# Designing a minibinder against a MazG catalytic core domain

A binder for a helical surface that mixes nonpolar and charged side chains has to cover the oily patches without burying a charge that has no partner. That is the problem posed here by the putative catalytic core domain of the NTP pyrophosphohydrolase MazG from Actinomycetes.

Target sequence: MTDQWQTLASLVDWLNRSNGTSDHETAIRVMKVGEEFGEAVAAYVGMTGQNPRKGITHSAEDVAGELVDVAVTALVALHSFTRDPRGTFEAKLARIADRVATAEKSP

Starting minibinder, 77 residues: SSREFILKKLAKIQKWVDLKRDLEENDSEEAKIIREVLKEGIDFQVSMVEYILKTSGKYTEEDKKIAEDFLKENGFQ

Predicted complex (target, then binder):
């Protein structure tokens, strides 16, 4: 089975071969995170029927897919800012988990 | 990938602007929060478009004018 980090690195390699690694390309990859976030918001509005002109137009599966797109595009962009994206991600996740554990001890 | 790329980005921004406007008639607290989130996201995307156009060598003056006209029409400049 291919490790998720190996899969992410392969996507980044493909993007680098296709588009290069210029500052312009880095900005596009960061901008894409915002684009996928906008799609996630639109899907959520569509799932909950909040747009009165359109009603219910999306499913929970659509929202989940857009949230995965947010996560994947963010992790792709991360590769432009660190030589160790996995280590960077894991260290940050550990810090977040530690803050949660601390908050639970101090209700 | 230059003109087509920027036109696709502007179309996405327009989609979000339209969604934000459509939500104005929904008085729920959730819709108000979503409108605020959309405003911040739209502003960020506009800033990134402006940055890309100013710093990249891939866009003609006509491409820049198309984007600038869009931004002015939507109240971003």
């Amino acid at each position: 089975m291919t490790d998720q980090w190996q899969t992410l690195a392969s996507l980044v390699d493909w993007l680098n071969r296709s588009n290069g690694t210029s500052d312009h390309e880095t900005a596009i990859r960061v901008m894409k995170v915002g684009e996928e976030f906008g799609e996630a918001v639109a899907a959520y509005v569509g799932m909950t029927g909040q747009n009165p002109r359109k009603g219910i137009t999306h499913s929970a599966e659509d929202v989940a897919g857009e949230l995965v797109d947010v996560a994947v595009t963010a992790l792709v962009a991360l590769h432009s800012f660190t030589r160790d994206p996995r280590g960077t991600f894991e260290a940050k996740l550990a810090r977040i988990a530690d803050r949660v554990a601390t908050a639970e001890k101090s209700p | 990938s230059s003109r087509e790329f920027i036109l696709k980005k502007l179309a996405k921004i327009q989609k979000w602007v339209d969604l934000k406007r459509d939500l104005e008639e929904n008085d729920s607290e959730e819709a108000k929060i979503i409108r605020e989130v959309l405003k911040e996201g739209i502003d960020f995307q506009v800033s990134m478009v402006e940055y890309i156009l100013k710093t990249s060598g891939k866009y003609t003056e006509e491409d820049k004018k198309i984007a600038e006209d869009f931004l002015k029409e939507n109240g971003f400049q």

All structures and outcomes here are computed predictions that still need testing at the bench.

## Trial 1: D22S and E30W

The starting design has no reliable placement on the target, so neither D22 in its first helix nor E30 in its second has assignable contacts. Replacing these acids with serine and tryptophan scores below the start. The placement stays uncertain and offers no structural explanation.

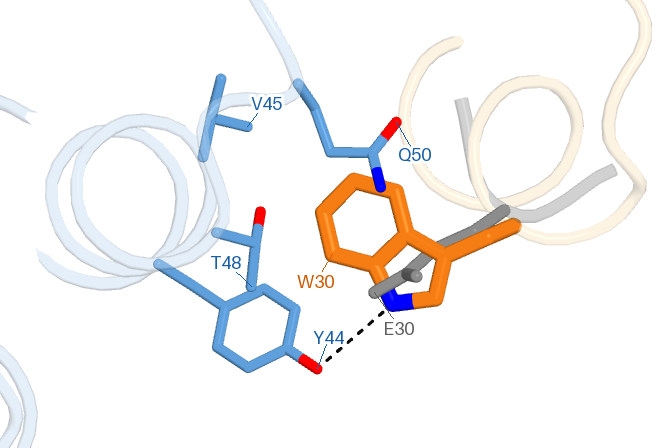
E30W beside target Y44, V45, T48 and Q50, with the old side chain gray, the new one orange and target residues blue. Dashes in these pictures mark polar contacts in a single prediction; the discussion ignores those that don't recur across predictions.

## Trial 2: V49L

Valine 49 in the binder's second helix, also without defined partners, becomes leucine. The design scores far above the start, and V49L is carried forward. The binder now has a definite modelled position, although L49 only grazes target M31. So small a contact hardly explains the gain; leucine's greater preference for helices may help.

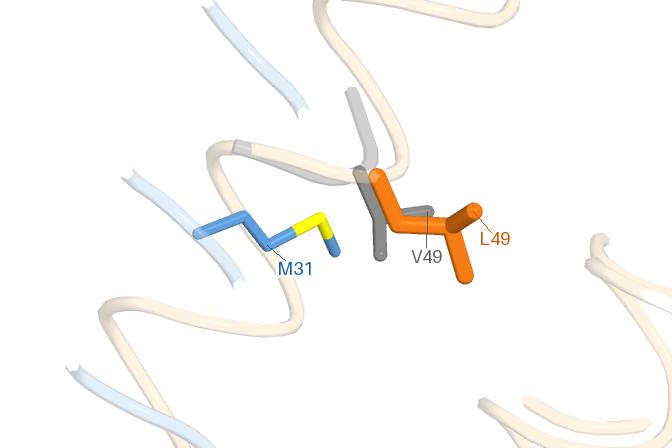
V49L with target M31.

## Trial 3: L19W and L38Y

Aromatic residues replace first-helix L19, which rests against target A42 and N51, and second-helix L38, which meets target V41. The pair scores below the best design so far. Y38 keeps its partner, W19 lies across target G38, E39 and A42, and binder I52 reaches target A27. However, binder K12 loses its salt bridge to target E39, suggesting that the indole crowds this region.

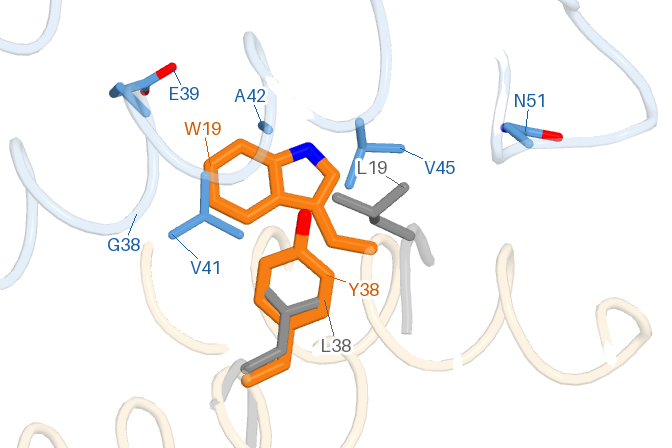
L19W and L38Y with target G38, E39, V41, A42, V45 and N51.

## Trial 4: E30A and A31D

Binder E30 and A31 both brush target Q50, and these substitutions shift a negative charge one place along the second helix. The result scores below the best design so far. D31 forms a hydrogen bond to target Q50, while binder W16 loses one to target E39. The new bond may not repay that loss and the cost of stripping water from aspartate.

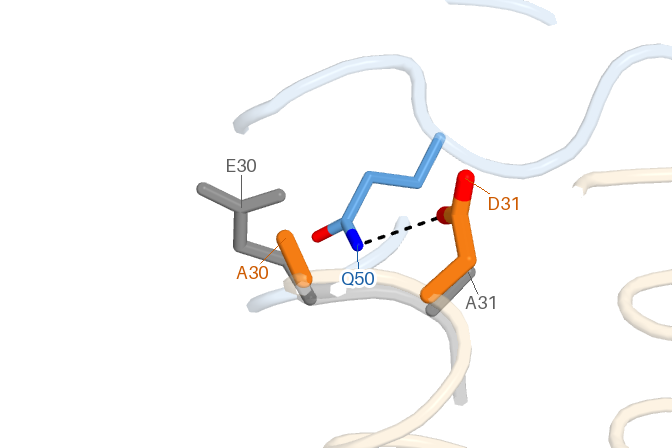
E30A and A31D with target Q50.

## Trial 5: L19I and L23F

In the binder's first helix, isoleucine replaces L19, next to target A42 and N51, and phenylalanine replaces L23, next to target V45 and Q50. Together they score below the best design so far. I19 retains only A42, while F23 adds N51. Binder D22 and N26 lose contacts with target R53 and Q50, so the ring may disturb the fit against this loop.

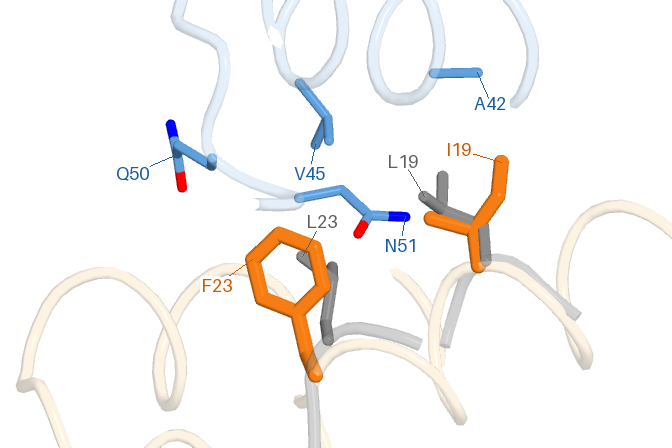
L23F and L19I with target A42, V45, Q50 and N51.

## Trial 6: L19D and E25D

Aspartate replaces both L19, which covers target A42 and N51, and E25, which forms a salt bridge with target R53. This variant scores below the best design so far. D19 only skims target A42 and K54, and D25 scarcely reaches R53. Aspartate is probably too polar for the first position and too short for the second.

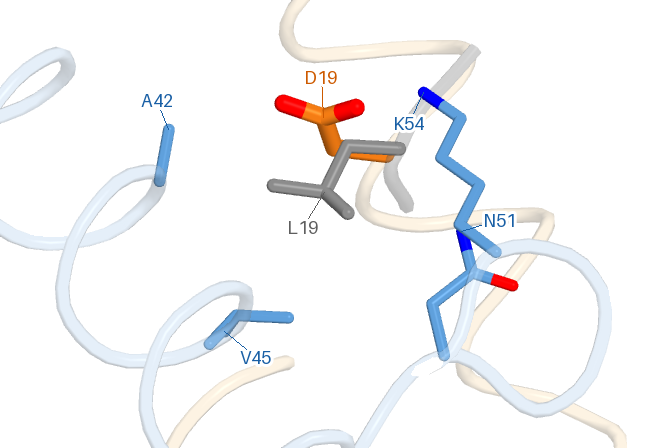
L19D with target A42, V45, N51 and K54.

## Trial 7: W16T and Q45L

First-helix W16 lies against target E35 and G38 and hydrogen-bonds to E39, while second-helix Q45 hydrogen-bonds to the backbone of target M31. With threonine and leucine in their places, the design scores far above the best so far, and both are kept.

L45 nestles against target M31, G34 and E35, whereas T16 hardly meets target G38. Binder K9 and K12 now lean on target E35, and K15 on target E39. Leucine plausibly suits the shallow hollow beside methionine and glycine, and removing the indole may let the lysines settle. Their contributions cannot be separated.

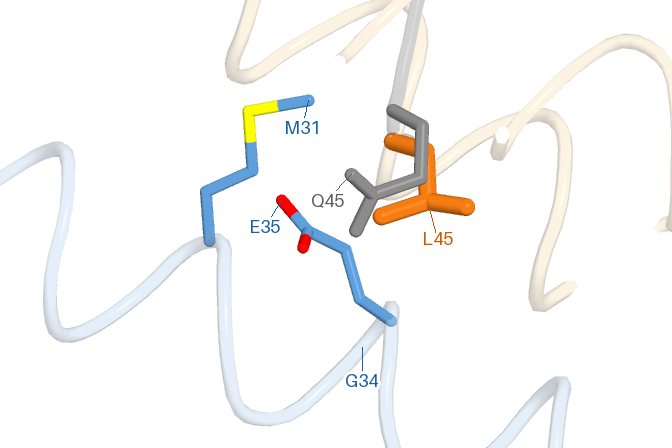
Q45L with target M31, G34 and E35.

## Trial 8: L19F and I52V

Binder L19, now against target A42 and V45, grows to phenylalanine, while I52, which spans target A27, I28 and M31, shrinks to valine. The combination scores far below the best design so far, and the binder can no longer be placed with confidence. Adding bulk at one nonpolar contact while trimming another may prevent the helices from lying flush.

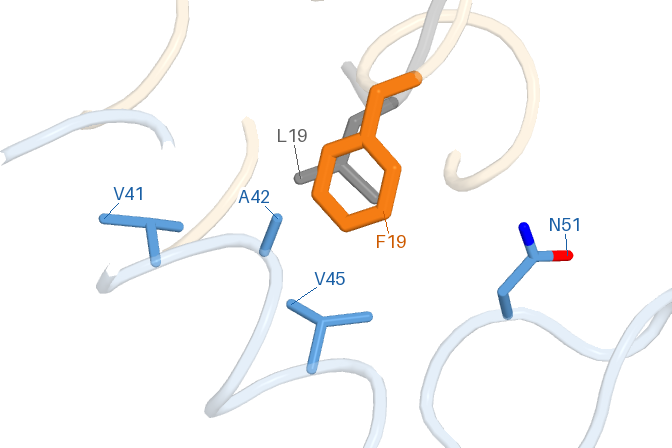
L19F with target V41, A42, V45 and N51.

## Trial 9: L19V and I34E

Valine replaces L19 over target A42 and V45, and glutamate replaces second-helix I34 over target Y44 and V45. Against the best design so far, this scores far below. E34 hydrogen-bonds to target Q50, and binder D22 gains a salt bridge to target K54, but neither new residue holds target V45. The added polar bonds seem a poor exchange for covering that nonpolar side chain.

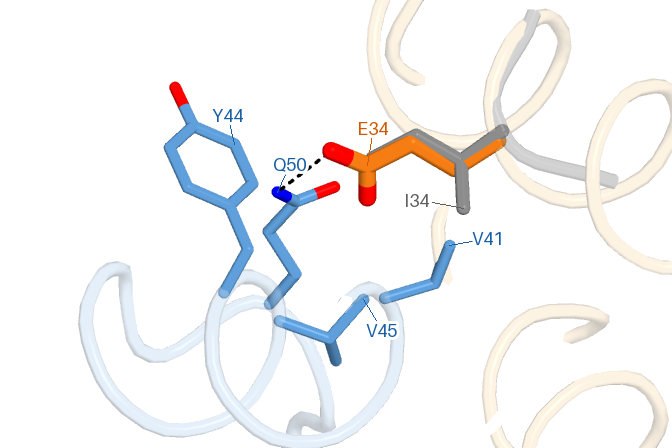
I34E with target V41, Y44, V45 and Q50.

## Trial 10: F5L

Near the binder's N terminus, F5 touches target I28. Leucine here scores about level with the best design so far, which keeps F5. L5 preserves the contact, though binder L49 slips off target M31. An aromatic ring appears unnecessary at this position.

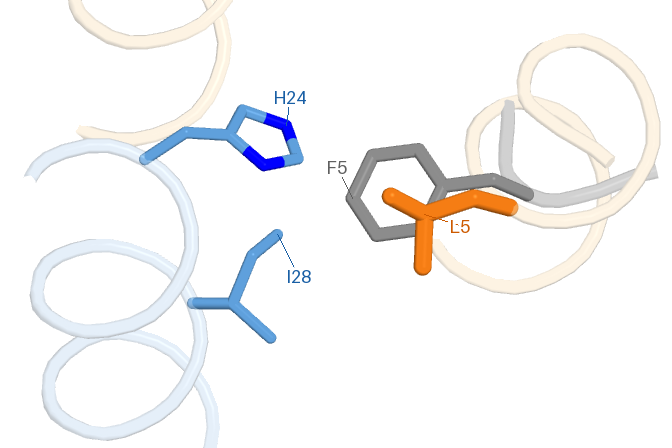
F5L with target H24 and I28.

## Trial 11: L19A and M48Q

Alanine replaces L19 at target A42 and V45, and glutamine replaces second-helix M48, which sits among target A27, V30 and M31. The pair scores far below the best design so far, with no dependable model of the complex. A likely cause is the loss of nonpolar surface on both binder helices at once.

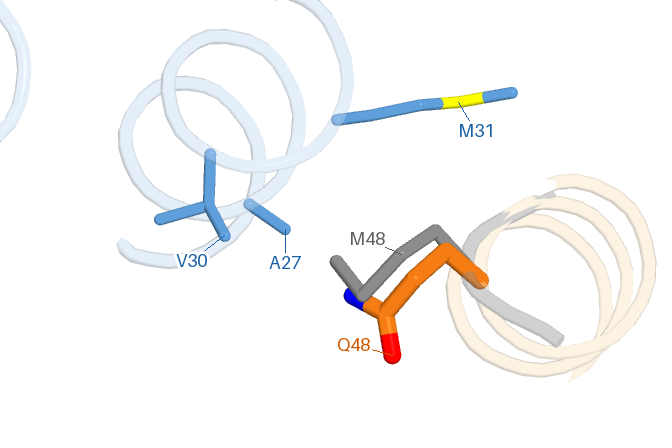
M48Q with target A27, V30 and M31.

## Trial 12: L38Q and L45F

Binder L38, beside target V41, becomes glutamine, and L45, against target M31, G34 and E35, becomes phenylalanine. This design scores far below the best so far. Q38 still meets V41, but F45 loses G34, and binder K9, K15 and F44 lose packing against target E35, E39 and V30, respectively. Despite some new contacts elsewhere, the ring may be propping the helices apart.

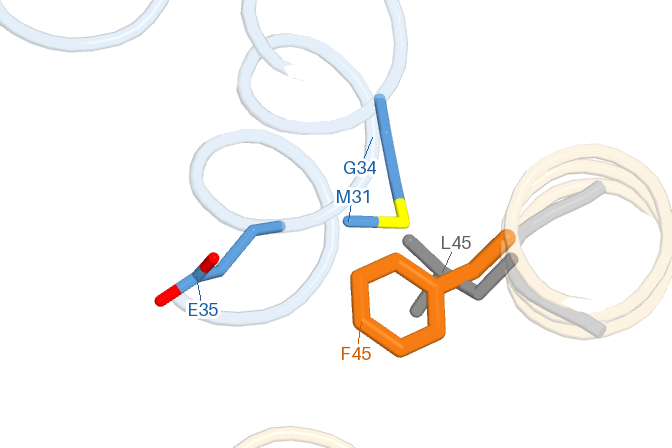
L45F with target M31, G34 and E35.

## Trial 13: L45Q and S56Q

Binder L45, on target M31, G34 and E35, reverts to glutamine, and S56, next to target H24, also becomes glutamine. The outcome is a score far below the best design so far. Q45 has the same neighbours and Q56 adds a hydrogen bond to the H24 backbone, but binder K15 and I52 lose packing against target E39 and M31. Taken with trial 7, this suggests that position 45 benefits from being nonpolar, although neither trial isolates it.

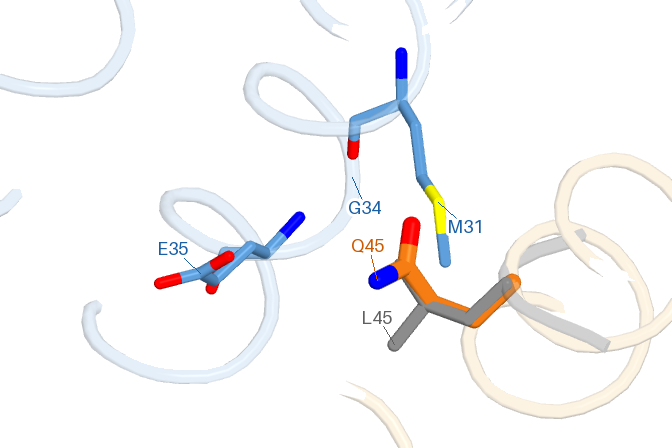
L45Q with target M31, G34 and E35.

## Trial 14: L23T and I34M

Threonine replaces L23, which contacts target V45 and Q50, and methionine replaces I34, which contacts target Y44 and V45. These score below the best design so far. Both new side chains touch the target loop and miss V45, and binder D22 loses contacts with target N51 and R53. As in trial 9, uncovering V45 may be part of the cost.

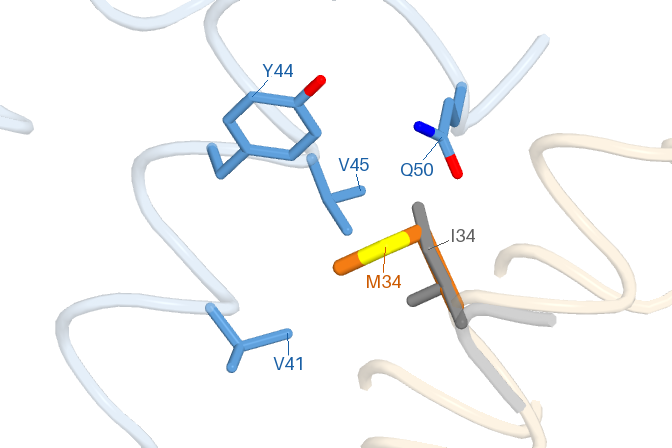
I34M with target V41, Y44, V45 and Q50.

## Trial 15: T16Q and L38N

Amide side chains replace T16, which just skims target G38, and L38, which rests on target V41. Scoring above the best design so far, this pair is carried forward. Q16 lies against G38 and hydrogen-bonds to its backbone, N38 makes little contact with V41, and the backbone of binder A31 gains a hydrogen bond to target Q50. Glutamine may be long enough to reach the backbone that glycine leaves exposed, without tryptophan's bulk, though N38 could also contribute.

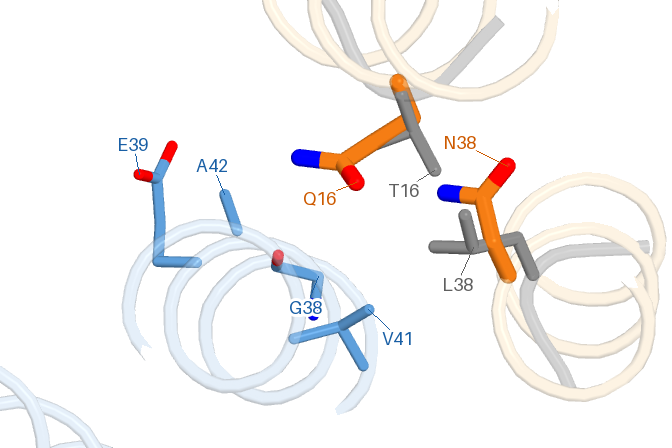
T16Q and L38N with target G38, E39, V41 and A42.

## Trial 16: K12F and L45F

Phenylalanine replaces both K12, which touches target E35 and forms a salt bridge with E39, and L45, over target M31, G34 and E35. The variant scores below the best design so far. F12 spreads across target E35, G38 and E39 but cannot pair with a charge, and F45 again misses G34. Both the lost salt bridge and the poorer fit probably count against it.

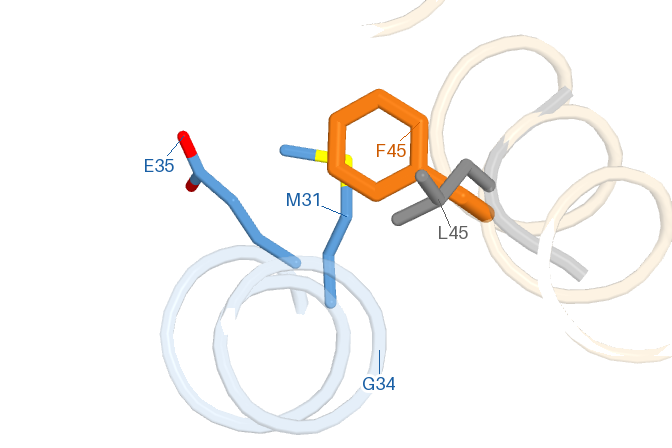
L45F with target M31, G34 and E35.

## Trial 17: K9R and T55S

Binder K9, which lies along target M31 and forms a salt bridge with E35, becomes arginine; T55, with no lasting target contact, becomes serine. The design scores far below the best so far. R9 keeps the salt bridge but comes close to positively charged target K32, while S55 only grazes target H24. Repulsion may shift the first helix, since binder F5, Q16 and L19 all lose packing contacts.

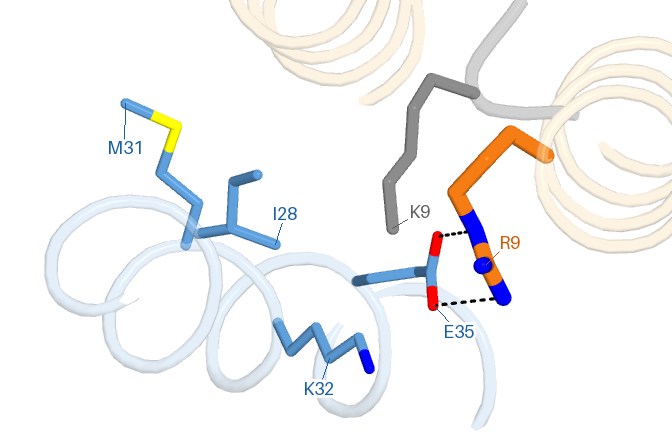
K9R with target I28, M31, K32 and E35.

## Trial 18: F5S and Y51F

Serine replaces F5, on target I28, and phenylalanine replaces second-helix Y51, on target A27. The two score below the best design so far. F51 keeps its contact, but S5 has no stable partner, and binder K9 and L49 lose packing against target E35 and M31. Since leucine is tolerated at position 5, the loss of a sizeable nonpolar side chain there is the likelier cause.

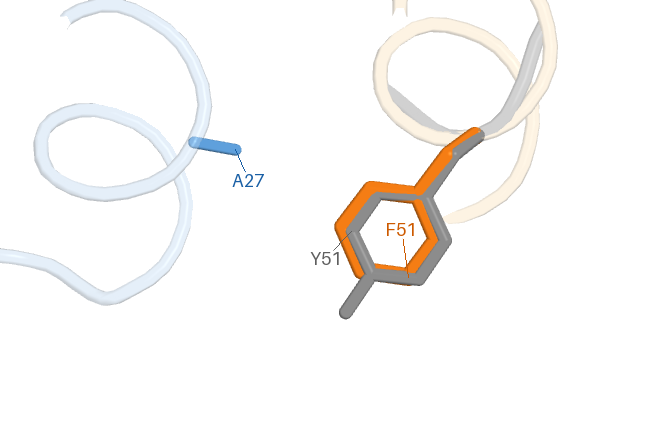
Y51F with target A27.

## What the predictions favor

The best design overall comes from trial 15. It carries W16Q, L38N, Q45L and V49L relative to the start, scores far above it and has a confidently predicted interface.

Final sequence: SSREFILKKLAKIQKQVDLKRDLEENDSEEAKIIREVNKEGIDFLVSMLEYILKTSGKYTEEDKKIAEDFLKENGFQ

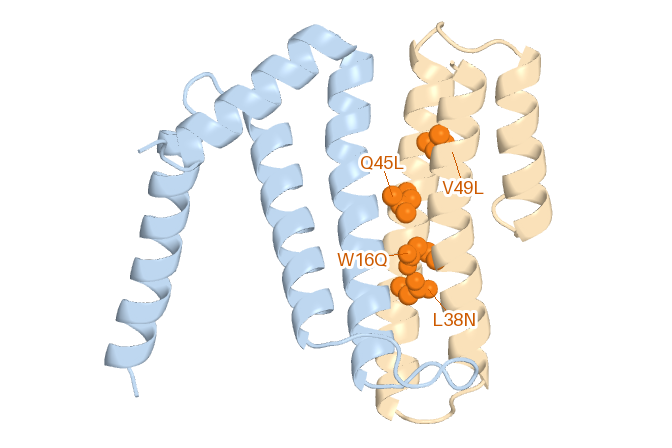
The whole final complex, with the target pale blue, the binder pale orange and side chains that differ from the start as orange spheres.

The predictions favor a nonpolar face on the binder's second helix, where F44, L45, M48, L49 and I52 cover the target around A27, V30, M31 and G34. Leucine is preferred to valine at 49, the only gain traced to a single substitution, and appears to suit 45 better than glutamine or phenylalanine. Binder L19, L23 and I34 cover a second patch at target A42, Y44 and V45. Every replacement of L19 scores lower, though always alongside another substitution. Position 5 accepts phenylalanine or leucine.

Around these patches, the models favor lysines at binder 9, 12 and 15 facing target E35 and E39, and glutamine at 16 reaching the backbone of target G38. Binder D22 and E25 pair with target R53, and N26 hydrogen-bonds to the same loop. The predictions argue against aromatic bulk at binder 19 and 45, polar residues on the main nonpolar patches, and a positive charge reaching toward target K32.